# A nanobody against a Bifidobacterium helix-turn-helix protein

Target, a helix-turn-helix domain-containing protein from Bifidobacterium (possibly one domain of it): MLFNMNELVHAGVNTNMKQWLADQHISYRALARILRISSSSVCKKVNGSVSWQADELHTLNRQFGLSADFVLGFCDKAKVLQPV

Starting binder, a nanobody (VHH) of 126 residues: QVQLQESGGGLVQAGGSLTLSCAVSGLTGVILGVGWFRQAPGKEREFVAAIHTIRGDTYYTDSVKGRFTISRDNAKNTVFLQMNSLKPEDTAVYYCAAAELWDKERYYSTSAYDYWGQGTQVTVSS

Structure prediction before any mutation:
Amino acid sequence: MLFNMNELVHAGVNTNMKQWLADQHISYRALARILRISSSSVCKKVNGSVSWQADELHTLNRQFGLSADFVLGFCDKAKVLQPV
Amino acid sequence: QVQLQESGGGLVQAGGSLTLSCAVSGLTGVILGVGWFRQAPGKEREFVAAIHTIRGDTYYTDSVKGRFTISRDNAKNTVFLQMNSLKPEDTAVYYCAAAELWDKERYYSTSAYDYWGQGTQVTVSS
Repeated sequence: MLFNMNELVHAGVNTNMKQWLADQHISYRALARILRISSSSVCKKVNGSVSWQADELHTLNRQFGLSADFVLGFCDKAKVLQPV
Repeated sequence: QVQLQESGGGLVQAGGSLTLSCAVSGLTGVILGVGWFRQAPGKEREFVAAIHTIRGDTYYTDSVKGRFTISRDNAKNTVFLQMNSLKPEDTAVYYCAAAELWDKERYYSTSAYDYWGQGTQVTVSS
């Protein structure tokens, strides 16, 4: 659902991913290694300045079990949604 | 350079308990999977248990289910294997292994792991 796209953009200071990474004690550098992108790019994506790419969403789901809805800010639930 | 150090092995009577520890050092990133494997004399190295370090999901080979518990302390970069109700068949060298990326389809395979410890001996006497 795309209802909260403006909220996601304007909430770039505290996105779901920013808060989740902090809760897990995962640095932007560590995430950058996993996503195979720069730490600067992670910083921009985590702050909501740059959109997540589809392959990055797939990697976040595969490696951490995070749903695309959570990463994109369409829901607040961090729980892994297992594919059916 | 990532290094794994196992500890806590030893000699124990059947029915006893031991806790193995795996300390991870030299991290330049994150480790998403940790597994325990064991190798008895003359046998192949076999899967014992694994944990996803972020999600906390745990996996066990059938012969240890209900007796062994894998757990983690991410603040100390340490993974534990609590071994209860030990049997002589559990006698082996136990190896800790770590993976930078989690492979949910191969976590039981040695090929899924990037780093290995040197092993700790567990001997269960009857």

Numbering is sequential along each chain and follows no antibody scheme. The site took in the target's helical residues W20, Q24, A30, R33, I34 and N61 to F64, along with loop residues that included I26, G65 and L81. It offered a hydrophobic patch bordered by arginines.

At the start, V30 in the binder's CDR1 rested on the target's A30 and I34, and L32 on Q63 and F64. In CDR2, I54 lay against the target's W20, Q24 and F64, R55 lay along F64, G65 and V80, and H52 hydrogen-bonded to the backbone of Q63. In CDR3, E100 formed a salt bridge with the target's R33, L101 met I34 and Q63, and the W102 backbone hydrogen-bonded to Q63.

Every structure and outcome here came from computation, not from an assay. Each step was made on the best design so far, called the current lead, and judged against it.

## Around the target's Q63 and F64

The first step combined three mutations: L to I at position 32, H to N at position 52 and K to E at position 104. Carrying these, the binder was predicted to be improved in binding over the starting design. Its I32 still sat on the target's Q63 and F64, and N52 kept the hydrogen bond to the Q63 backbone. The binder's K104 had made no lasting contact, whereas E104 grazed the target's R62.

Elsewhere, the binder's E105 gained a salt bridge with R62, R55 gained a hydrogen bond to the R62 backbone and contact with Q63, and V30 left the target's A30. Replacing a positive charge with a negative one plausibly suited the approach to R62, but the gain could not be assigned to one mutation. All three were carried forward.

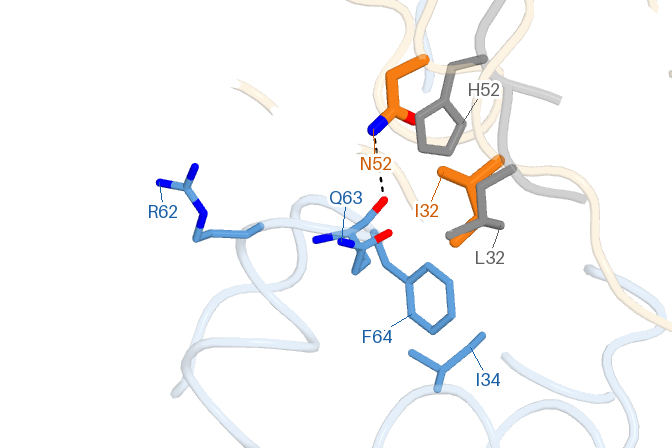
L to I at position 32 and H to N at position 52 near the target's I34, R62, Q63 and F64, with old side chains in gray, new ones in orange and target residues in blue. Throughout, dashed lines are the polar contacts of just the one model drawn; the description keeps to bonds found in a majority of the models.

The next step changed I to Q at position 32. Given this mutation, the model expected greatly diminished binding and could not place the binder with confidence. Isoleucine had offered a wholly nonpolar side chain to the target's Q63 and F64. An amide there would probably lose contact with water without finding enough hydrogen-bonding partners in return. The current lead kept I32.

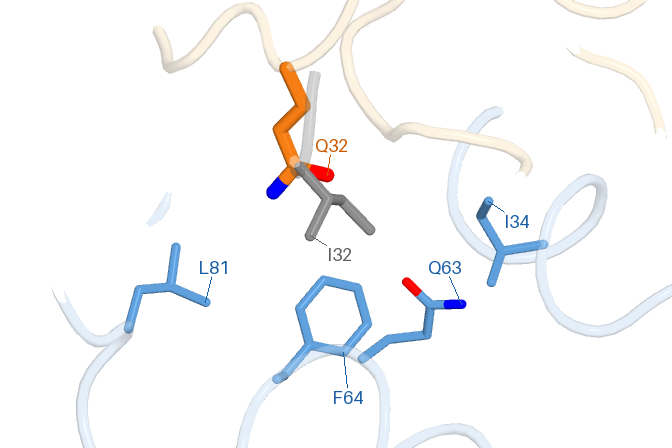
I to Q at position 32, with the target's I34, Q63, F64 and L81.

Against the target, G to H at position 56 made for an essentially unchanged binder in the prediction. Neither residue held a contact with the target, which suggested that a side chain here had room but nothing to engage. The mutation was not adopted.

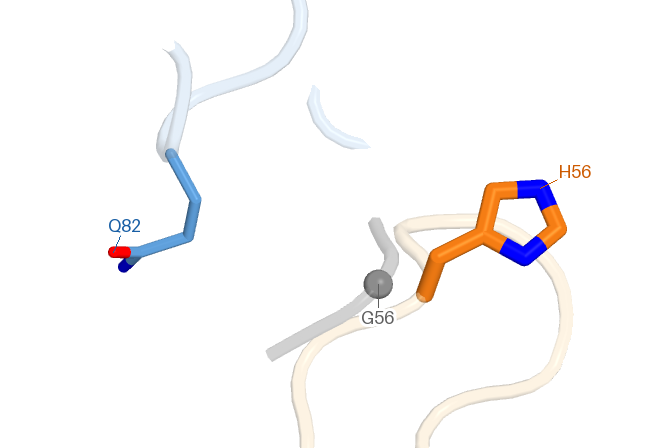
G to H at position 56, with the target's Q82.

A variant with T to I at position 28, I to R at position 32 and E to Q at position 104 was predicted to be far less able to bind the target. No reliable binding arrangement emerged. In the current lead, T28 had only brushed the target's R33, and E104 its R62, while I32 had been seated on Q63 and F64. A charge beside F64 was a plausible cause, although this step could not separate it from the other two mutations. None was kept.

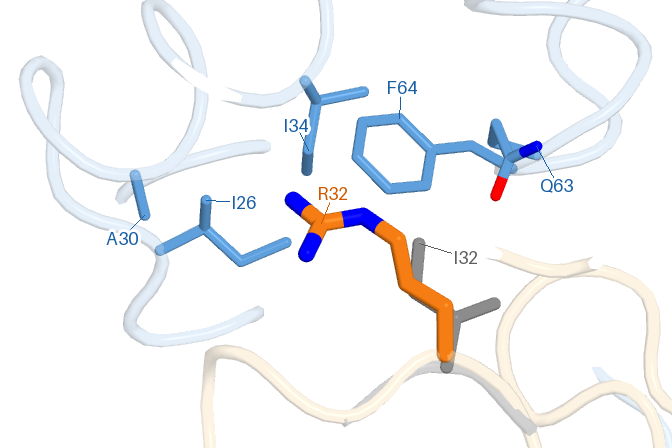
I to R at position 32 with the target's I26, A30, I34, Q63 and F64, the variant laid onto the earlier design's pose.

Carrying N to H at position 52, a return to the starting residue, the binder was predicted to be severely impaired in binding. Its placement on the target became uncertain. Both residues had hydrogen-bonded to the target's Q63 backbone, histidine in the starting design and asparagine in the current lead, so the contacts did not explain the drop. The preference for asparagine may have depended on having I32 and E104 in place. N52 stayed.

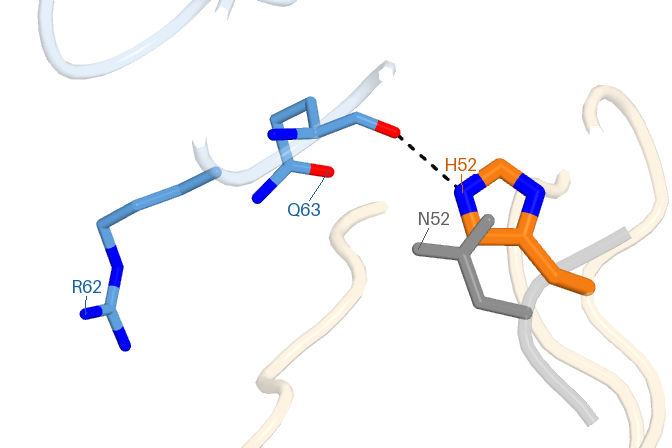
N to H at position 52, with the target's R62 and Q63.

## The margins of the site in CDR1 and CDR2

Given G to P at position 56, the model expected sharply diminished binding, and it found no dependable pose. Glycine had no stable target contact to lose, and the bulkier histidine had been tolerated, so the likelier cause lay in the backbone. Proline restricts the main chain and lacks an amide hydrogen, and it may have distorted the loop that presented the binder's N52, I54 and R55. The mutation was dropped.

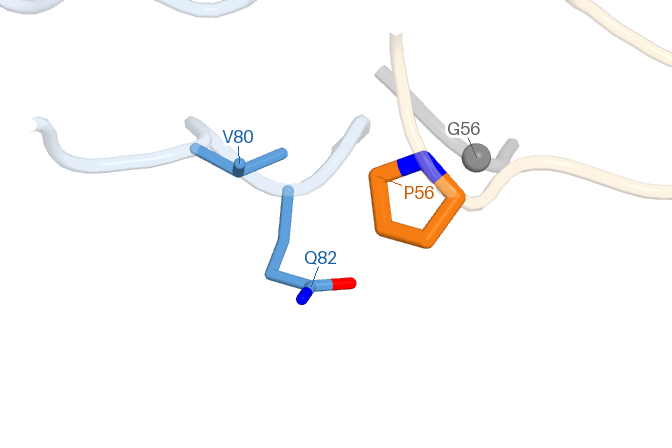
G to P at position 56, with the target's V80 and Q82.

Against the target, V to E at position 30 made for a worse predicted binder, though one that still docked. Valine had been lying against the target's I26 and I34. Glutamate gave these up for a salt bridge with the target's R29 and contact with A30, while the binder's E105 lost its salt bridge with R62. The new ion pair apparently did not repay those losses, perhaps because charges near the surface are already well satisfied by water. V30 was retained.

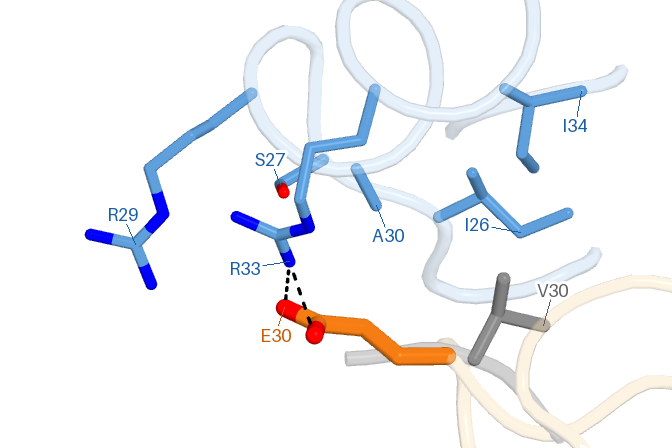
V to E at position 30, with the target's I26, R29, A30, R33 and I34.

The variant with G to S at position 56 was computed to be about as able to bind the target as the current lead. Like glycine and histidine, serine formed no persistent contact. This supported the reading that the position was indifferent to side chains, provided the loop could keep its shape. Glycine remained.

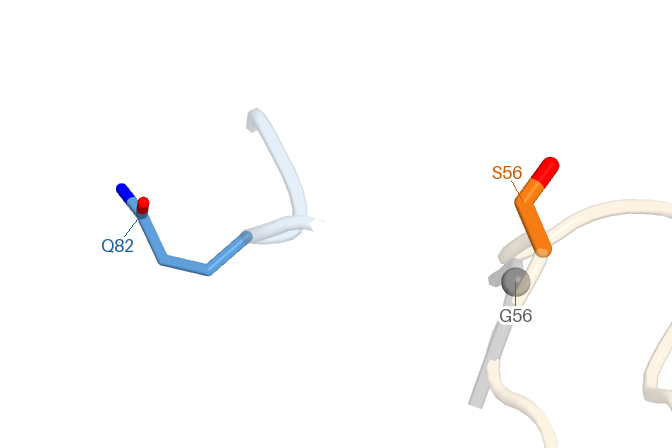
G to S at position 56, with the target's Q82.

## The faces of the target's W20, F64 and I34

Carrying I to D at position 54, the binder was modelled as heavily impaired in binding, with no convincing fit to the target. Isoleucine had covered the target's W20 and F64. Aspartate is short and strongly hydrated, so it probably both uncovered those rings and brought an unpaired charge up against them. The current lead was left as it was.

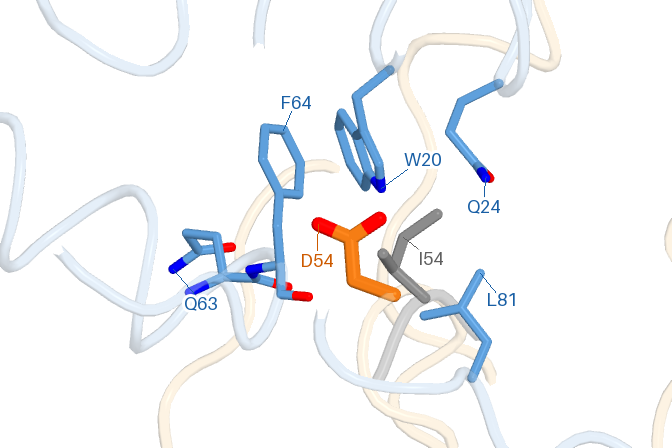
I to D at position 54 with the target's W20, Q24, F64 and L81, the variant laid onto the earlier design's pose.

Given R to L at position 55, the model expected much diminished binding and did not settle on a complex. Arginine had run along the target's Q63, F64 and G65 and hydrogen-bonded to the backbone of R62. Leucine offered hydrocarbon surface, but it had less reach and no side-chain donor. The position seemed to need length and polarity as well as packing, and R55 was kept.

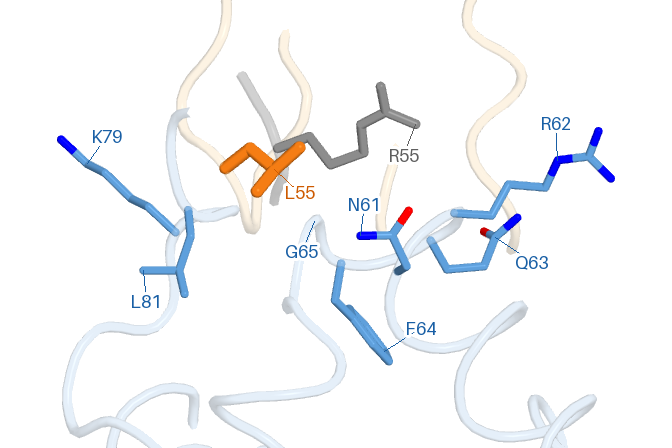
R to L at position 55, with the target's N61, R62, Q63, F64 and G65.

Another step brought together G to S at position 29, I to T at position 32 and L to F at position 101. Against the target, these made for a far worse binder in the prediction, without a trustworthy pose. G29 had been just within reach of the target's R33, I32 had lain on Q63 and F64, and L101 on I34 and Q63. Threonine may have been too polar beside F64, or phenylalanine too bulky beside I34, but the combination left the cause open. All three were set aside.

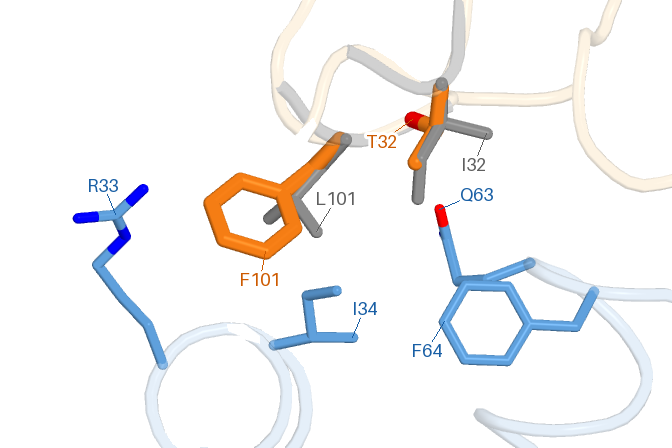
L to F at position 101 and I to T at position 32 with the target's R33, I34, Q63 and F64, the variant laid onto the earlier design's pose.

The variant with I to R at position 32, now on its own, was predicted to be much less able to bind the target. Again the model could not position the binder reliably. This mutation was thus enough to account for the result of the earlier combination that contained it, and T to I at position 28 and E to Q at position 104 remained untested individually. Together with the glutamine result, it suggested that the spot beside the target's F64 called for a nonpolar side chain. I32 stayed.

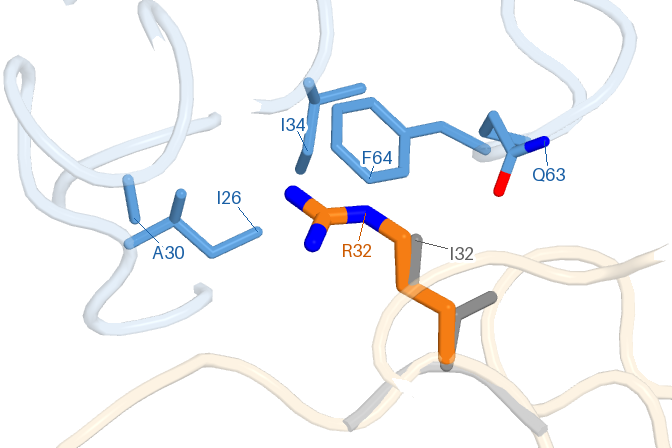
I to R at position 32 alone with the target's I26, A30, I34, Q63 and F64, the variant laid onto the earlier design's pose.

## The target's R33 and the CDR3 side of Q63

Carrying G to F at position 29, the binder was predicted to be improved in binding relative to the current lead. Glycine had scarcely reached the target's R33, whereas phenylalanine settled against it. An aromatic ring can cover arginine's hydrocarbon stem or stack with its positive guanidinium group, and either could explain the gain. The design with F29 became the current lead.

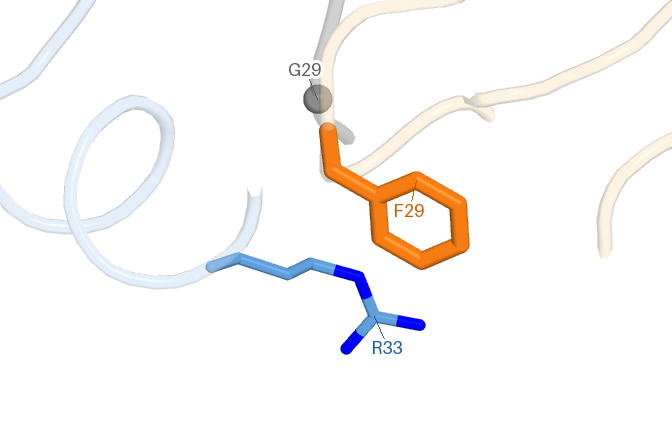
G to F at position 29, with the target's R33.

Given W to F at position 102, the model expected largely unaltered binding. The hydrogen bond to the target's Q63 came from the binder's backbone and survived the exchange. The binder's R55 lost its hydrogen bond to the target's R62 backbone at no evident cost, so that particular bond appeared dispensable. With no clear gain, W102 was retained.

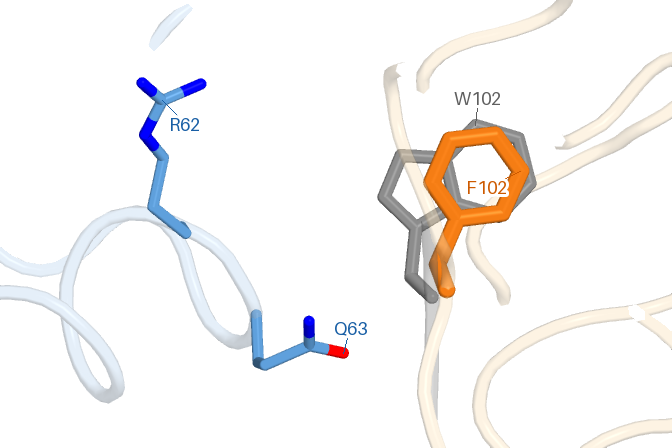
W to F at position 102, with the target's R62 and Q63.

The following step joined N to S at position 52, R to D at position 55 and W to Q at position 102. Against the target, these made for a much worse predicted binder, whose docking was left in doubt. N52 and W102 had both hydrogen-bonded to the target's Q63. R55 had lain along Q63, F64 and G65, with hydrogen bonds to R62 and K79. Shorter side chains and a reversed charge may have disrupted this network, but no one mutation could be blamed, and none was carried forward.

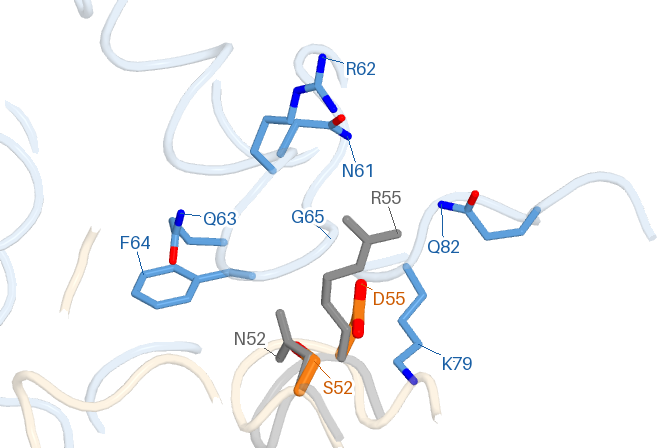
R to D at position 55 and N to S at position 52 with the target's N61 to G65 and K79, the variant laid onto the earlier design's pose.

The variant with W to R at position 102 was computed to be far less able to bind the target, and it yielded no credible complex. Arginine could in principle have made the same backbone hydrogen bond to the target's Q63, so that contact did not explain the result. Since phenylalanine had been tolerated, an aromatic ring may have supported the shape of CDR3, or the added positive charge may have been repelled by the target's R62. Tryptophan stayed.

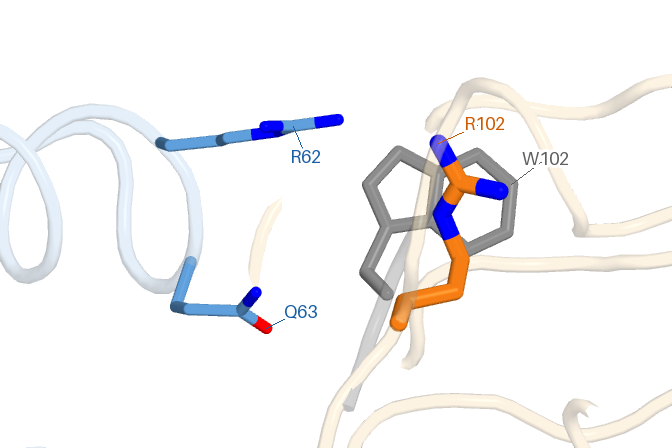
W to R at position 102, with the target's R62 and Q63.

## The patch around the target's W20, I26 and L81

Carrying I to Y at position 54, the binder was modelled as improved in binding over the current lead. Isoleucine had reached the target's W20 and F64, and tyrosine kept both while extending to Q24, I26 and L81. The binder's V30 also regained contact with the target's I34. Meanwhile its R55 lost the hydrogen bond to the R62 backbone, and both R55 and L101 drew away from Q63.

The broader coverage apparently outweighed those losses. Set beside the aspartate result, it suggested that this patch favored a large, mostly nonpolar side chain. Y54 was carried forward.

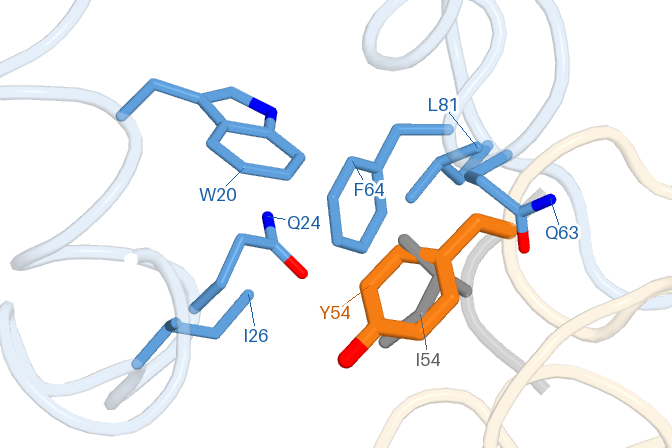
I to Y at position 54, with the target's W20, Q24, I26, F64 and L81.

Given F to V at position 29, I to V at position 32 and Y to G at position 54, the model expected drastically diminished binding. It offered no secure placement for the binder. Each mutation removed bulk from a contact with the target: at R33, at Q63 and F64, and across the patch from W20 to L81, respectively. Lost packing was the likely cause, although the share of each mutation was unknown. The current lead stood.

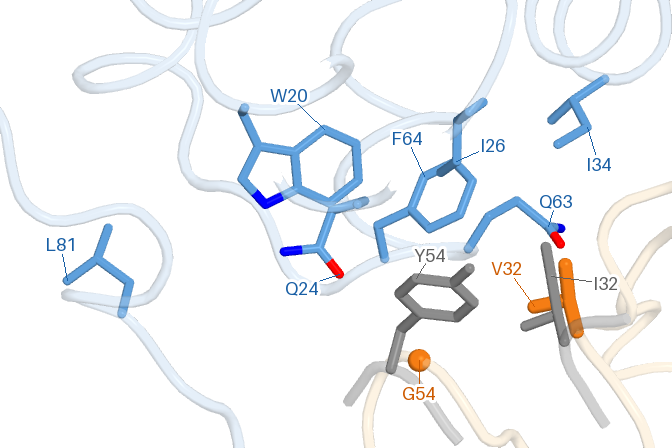
Y to G at position 54 and I to V at position 32 with the target's W20, I26, I34, F64 and L81, the variant laid onto the earlier design's pose.

## The whole interface

The best design overall carried F29, I32, N52, Y54 and E104. It was predicted to bind far better than the starting nanobody, with a confidently modelled interface.

Its sequence was: QVQLQESGGGLVQAGGSLTLSCAVSGLTFVIIGVGWFRQAPGKEREFVAAINTYRGDTYYTDSVKGRFTISRDNAKNTVFLQMNSLKPEDTAVYYCAAAELWDEERYYSTSAYDYWGQGTQVTVSS

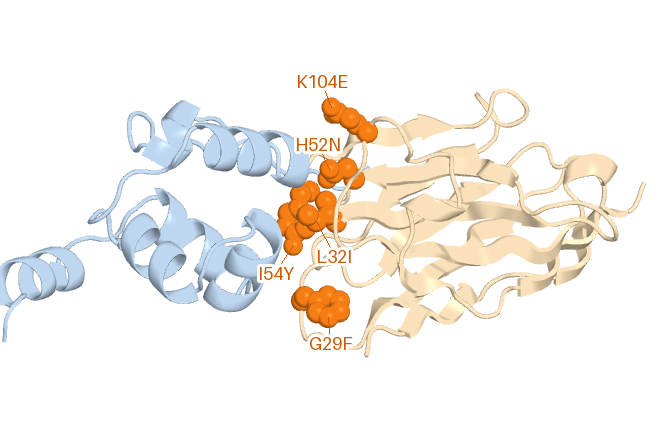
The whole final complex, with the target in pale blue, the binder in pale orange and the side chains that differ from the start as orange spheres.

The predictions favored a binder that covered the target's hydrophobic patch. That meant a large aromatic residue at position 54 over the target's W20, I26, F64 and L81, a nonpolar side chain such as isoleucine at position 32 against Q63 and F64, and valine at position 30 against I26 and I34. The binder's L101 also met I34, but was never varied alone.

Around that core, they favored an aromatic ring at position 29 on the target's R33, asparagine at position 52 for the Q63 backbone, and tryptophan or phenylalanine at position 102. Arginine was preferred at position 55, where it finally lay along the target's F64 and G65 and hydrogen-bonded to N61. The binder's E100 and E104 formed salt bridges with the target's R33 and R62, and its framework K76 hydrogen-bonded to Q24, though these contacts were not tested separately.

The predictions disfavored polar or charged replacements at position 32, acidic residues at positions 30 and 54, leucine at 55, arginine at 102 and, in the lead's background, histidine at 52. Position 56 accepted glycine, serine or histidine with little predicted difference, but proline was the residue to avoid there.